Interviewer: The target is GrpE from Actinomycetota, a nucleotide exchange factor for the chaperone DnaK, possibly just one domain of it.

Target sequence: MAEKLEQILTHHGLERYGQAGEPFDPMVHEALMHGHSADVSEPTVQEVLQPGYRVPGRVLRAARVAVVEPDENAS

The starting design, an 87-residue minibinder: SSSNKETAKDLFEGVMLKIIDFLEAIEAKKESGGDGKSKKDAAEAYEKAIEKDLKELKKEVDDDDPELKKDIDEIKEGVKEVFKENQ

This is the structural model for those sequences.
Amino acid sequence: MAEKLEQILTHHGLERYGQAGEPFDPMVHEALMHGHSADVSEPTVQEVLQPGYRVPGRVLRAARVAVVEPDENAS
Amino acid sequence: SSSNKETAKDLFEGVMLKIIDFLEAIEAKKESGGDGKSKKDAAEAYEKAIEKDLKELKKEVDDDDPELKKDIDEIKEGVKEVFKENQ
């Protein structure tokens, strides 16, 4: 039955989102943890703690993520 | 009140979020292996809130949208079934 519910919601445009490695976007992500890395050139999602959910034109719940930001001196 | 289509859309999007919260509460209950009371109370609260919201949504759905009315009824039955299967 849970699969049926998810199918109905997906049919009406619900999308689960959030993936490690994508650029951090404060419009769709909520950063709960911050770190720094020399390996990134922009704020980047390191880990998805809770997935986000959206419909066309509206974020229902931001993805809650850990973010890594560029080092101030090296990058 | 606002227009029926805009109000129904806002209500349905709110119900979607509550269904997500409900399903996450059900999943957390399974993972805890029976820390039953607080997890059961949360899932029950979401199930009741969803039923109330679906009643309000159905009042706002245009008579020209019978497929959404059918989907509302299917959501109502599905939420009840998931709750029963996991209690």

Where does it sit?

Designer: Binder helices 1 and 3 lie against a target helix bearing L5, I8, L9 and H12. Helix 1 also reaches strands bearing the target's Y53, V55, R58, L60 and R61. All structures and binding outcomes here are computed, not measured.

Interviewer: The first round changes the binder with D71S/G78Y. What happens?

Designer: The modelled interface improves, making this the running best. Glycine 78 in helix 3 hardly reaches the target, whereas tyrosine covers its M1, K4, L5 and I8. Serine 71 keeps the hydrogen bond to target H12. Filling that largely nonpolar gap plausibly helps, though the changes arrive together.

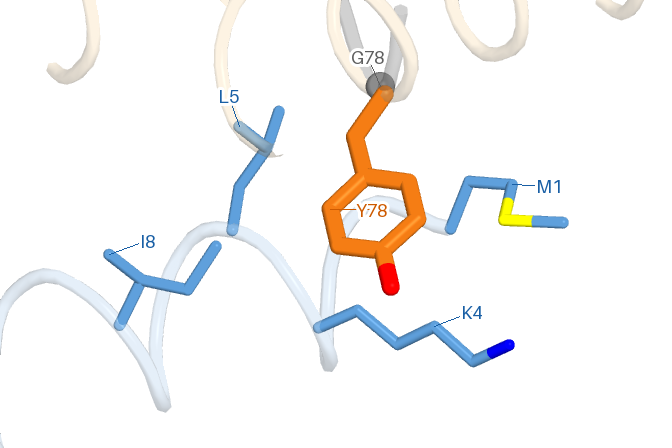
G78Y beside target M1, K4, L5 and I8, with the old side chain gray, the new orange and the target's residues blue. Here and below, any dashes link polar atoms that lie close in one sampled model; only those that persist from model to model count as bonds in the text.

Interviewer: And E13H/G33P/V82I?

Designer: Predicted affinity holds steady, so the running best stays. In helix 1, histidine 13 trades a salt bridge to target R58 for a hydrogen bond, still resting on V55 and L60. Isoleucine 82 meets the same residues as valine, and loop position 33 stays clear of the target.

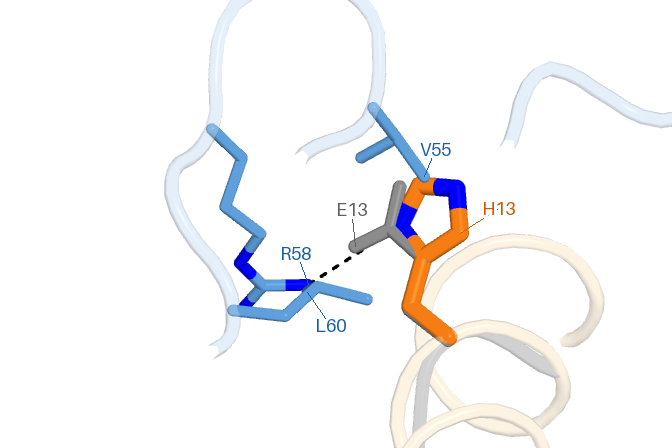
E13H with target V55, R58 and L60.

Interviewer: What about I19S/E81G?

Designer: The modelled interface is essentially unchanged, and neither is kept. Serine 19 mostly lets go of target L5 and L9, and glycine 81 leaves M1. The binder's L23 picks up L5 and E6, perhaps compensating.

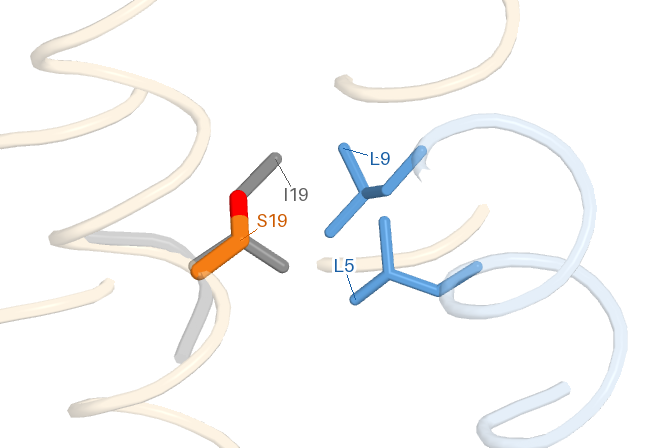
I19S with target L5 and L9.

Interviewer: Next is I20V/D21E/E67D.

Designer: Predicted affinity rises, and all three join the running best. Valine 20 keeps target Y53 but loses L14, position 21 still only grazes R61, and aspartate 67 preserves the hydrogen bond to H11. Binder L23 gains target L5, while binder M16 loses several partners. These contacts don't readily explain the gain.

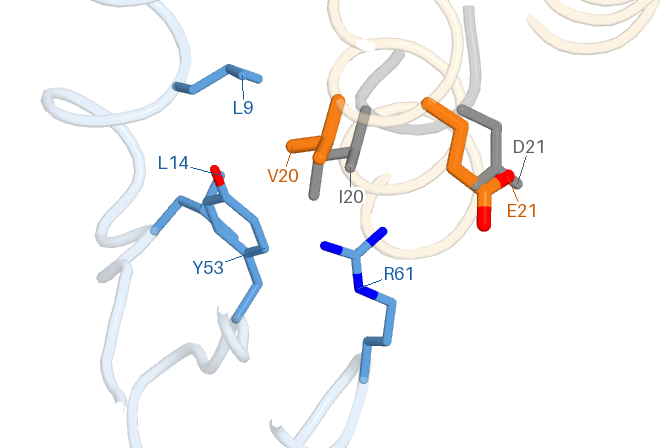
I20V/D21E with target L9, L14, Y53 and R61.

Interviewer: How does E13H/M16I/V82I do on that background?

Designer: The modelled interface deteriorates. Histidine again replaces the salt bridge to target R58 with a hydrogen bond. Isoleucine 16 adds target L14 and L60 to L9, and isoleucine 82 adds L5, so more contact needn't help. The other two changes appeared harmless earlier, casting suspicion on M16I, whose branched side chain may fit less comfortably than flexible methionine.

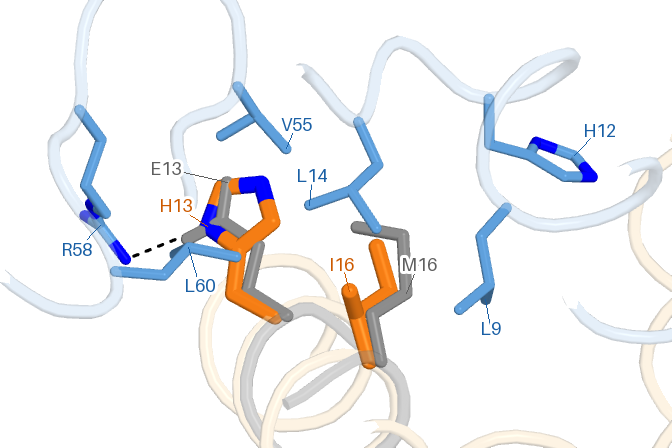
E13H/M16I with target L9, H12, L14, V55, R58 and L60.

Interviewer: And E24R/E74L/E85K?

Designer: Predicted affinity falls sharply. Helix 1's E24 loses its salt bridge to target R61, and arginine puts like charge nearby, a likely penalty. Positions 74 and 85 had only marginal contact to begin with, although all three changes remove negative charge.

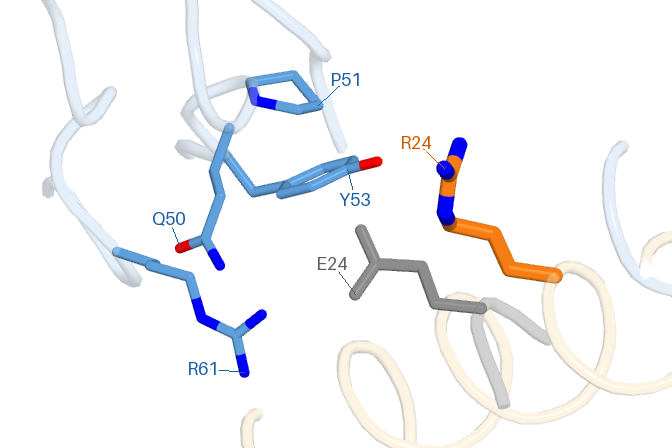
E24R with target Q50, P51, Y53 and R61.

Interviewer: What comes of I19T/S71D/Y78G?

Designer: The modelled interface deteriorates. Threonine 19 retains target L5 and L9, and aspartate 71 still bonds to H12, but glycine gives up the tyrosine's broad coverage. Binder D67 also leaves target H11. Undoing the first round's pair supports its value without separating the two.

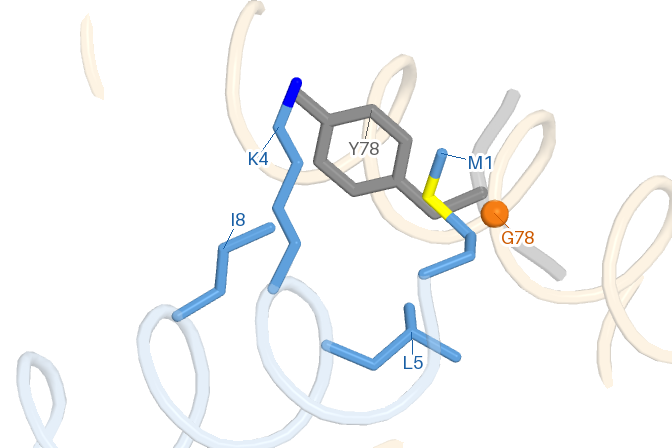
Y78G with target M1, K4, L5 and I8.

Interviewer: Then M16I/L68E/E85K?

Designer: There is a steep fall in predicted affinity. Isoleucine 16 again reaches target L14 and L60, and lysine 85 touches M1. Glutamate 68 loses leucine's faint contact with target H12, while binder D67 leaves H11 and S71 sits less snugly against H12. Helix 3 may be unsettled beside these histidines.

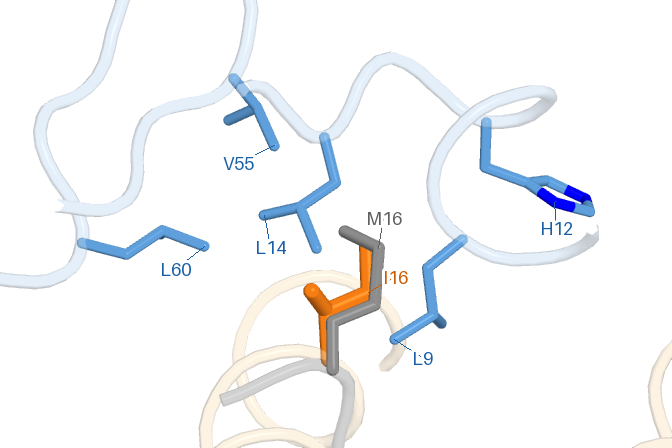
M16I with target L9, H12, L14, V55 and L60.

Interviewer: What does E24N/E74A do?

Designer: Predicted affinity falls. Asparagine 24, short and neutral, makes no lasting contact, and position 74 stays peripheral. Binder E21 now pairs with target R61, but L17 loses it, so the substitute bridge seems insufficient.

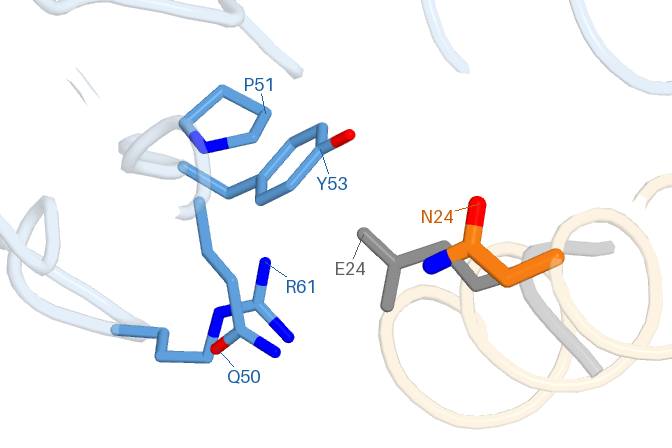
E24N with target Q50, P51, Y53 and R61.

Interviewer: And F12M/E24Q?

Designer: The modelled interface deteriorates. Methionine 12 rests on target H12 as phenylalanine did. Glutamine 24 hydrogen-bonds to target R61, which again gains binder E21 and loses L17. Charge at 24 probably matters as well as reach, though F12M may contribute.

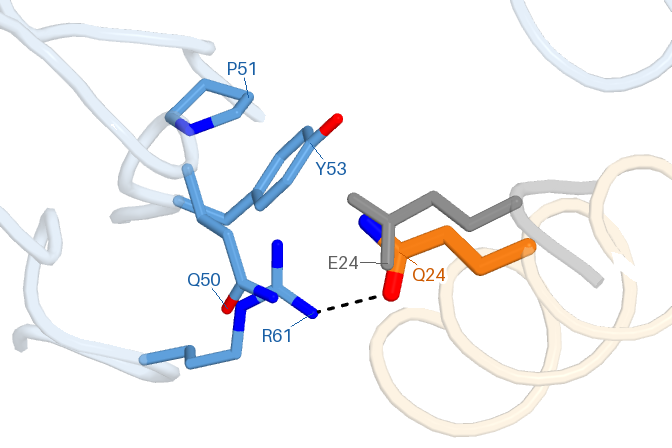
E24Q with target Q50, P51, Y53 and R61.

Interviewer: How about D67G/Y78L/V82F?

Designer: Predicted affinity falls. Glycine 67 forfeits the bond to target H11, and leucine 78 keeps K4 and L5 but loses M1 and I8. Phenylalanine 82 finds no new partners for its bulk. Either loss could be responsible.

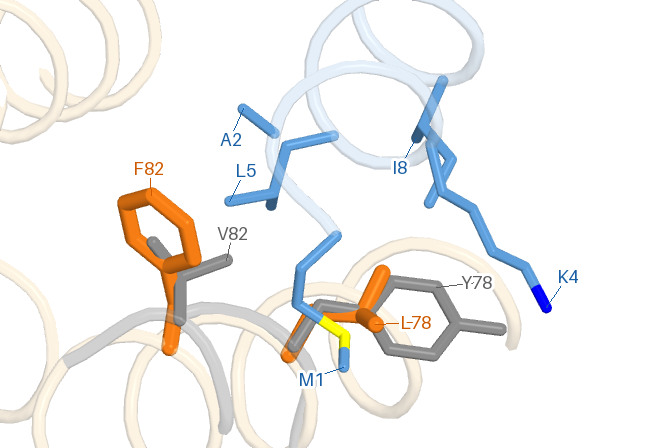
Y78L/V82F with target M1, A2, K4, L5 and I8.

Interviewer: And M16I/D67Y/Y78M?

Designer: Here the modelled interface deteriorates. Methionine 78 reaches the same residues as tyrosine, though without a flat ring. Tyrosine 67 abandons target H11 for H12, and isoleucine 16 adds L14 and L60 as before. The blame can't be apportioned.

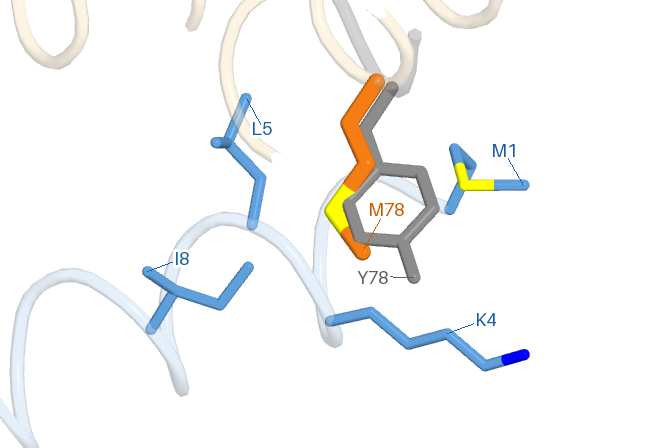
Y78M with target M1, K4, L5 and I8.

Interviewer: What follows from E13Q/V20Y/V79W?

Designer: A large fall in predicted affinity. Glutamine 13 keeps a hydrogen bond to target R58, without the salt bridge. Tyrosine 20 spreads from target Y53 to E6, L9, L14 and R16, yet tryptophan 79 scarcely meets L5, which binder I19 and L23 also lose. The big rings may wedge the binder away from that leucine.

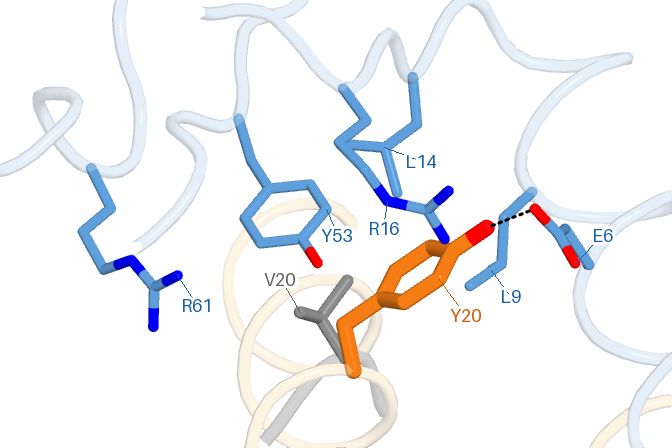
V20Y with target E6, L9, L14, R16, Y53 and R61.

Interviewer: And L17F/E81T/V82K?

Designer: The modelled interface deteriorates. Phenylalanine 17 stays against target R61 and threonine 81 against M1, but lysine 82 loses A2. A long, charged side chain may suit that nonpolar spot poorly.

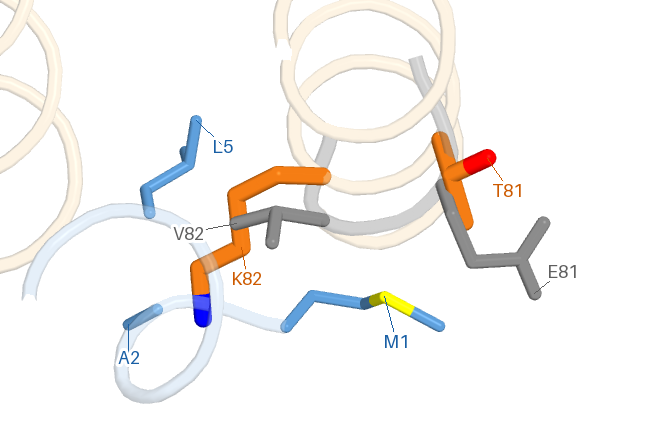
V82K/E81T with target M1, A2 and L5.

Interviewer: What about S3E/K5R/E13H?

Designer: Predicted affinity is about level, and the running best stands. Binder positions 3 and 5 lie outside the interface. Histidine 13 retains target V55 and L60 and hydrogen-bonds to R58, again suggesting that this salt bridge is replaceable.

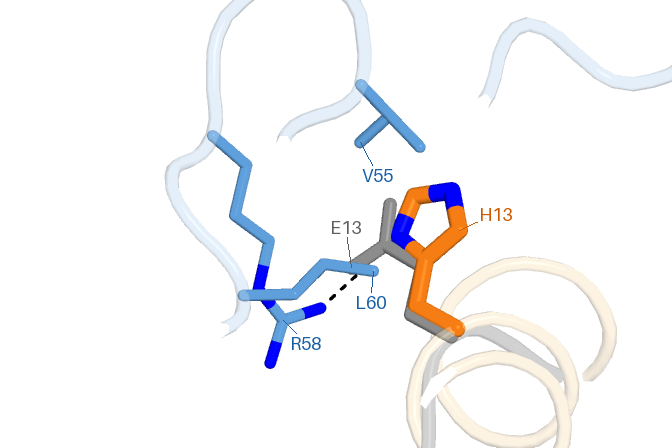
E13H with target V55, R58 and L60.

Interviewer: And E13T/V20T/E21D?

Designer: The modelled interface deteriorates badly. Threonine 13 keeps only target L60, apparently too short for V55 and R58. Threonine 20 brings a polar group against Y53. Aspartate 21 pairs with target R61, but binder L17 loses that contact.

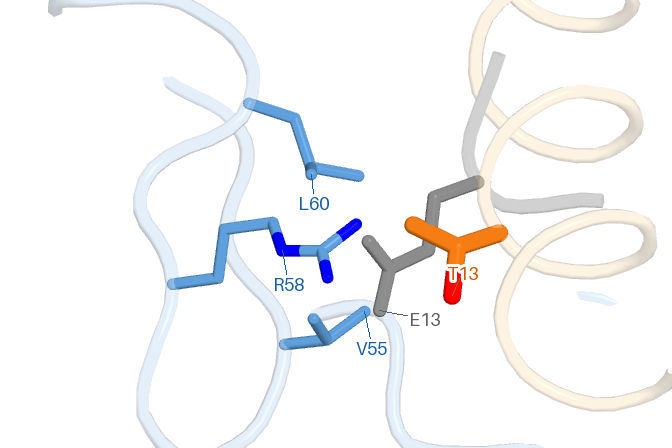
E13T with target V55, R58 and L60.

Interviewer: Which design is best overall?

Designer: The one from round four, carrying I20V/D21E/E67D/D71S/G78Y. Its predicted affinity is far above the start's, and its interface is modelled with confidence.

Its sequence: SSSNKETAKDLFEGVMLKIVEFLEAIEAKKESGGDGKSKKDAAEAYEKAIEKDLKELKKEVDDDDPDLKKSIDEIKEYVKEVFKENQ

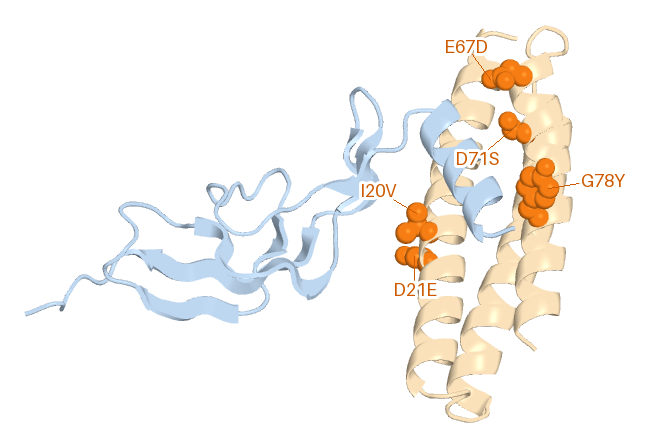
The final complex, with the target pale blue, the binder pale orange and side chains that differ from the start as orange spheres.

Interviewer: So what does this target want from a binder?

Designer: The predictions favor nonpolar cover for the target helix around L5: tyrosine at binder position 78, supported by L23, I75, V79 and V82. They favor small polar side chains at 67 and 71 bonding to target H11 and H12. On helix 1, they favor methionine at 16, valine at 20, glutamate at 24 facing target R61, and glutamate or histidine at 13 reaching R58.

They argue against removing the acid at 24, shrinking 13 or 78, isoleucine at 16, big rings at 20 and 79, and lysine at 82. Since every round combines changes, each of these preferences is an inference.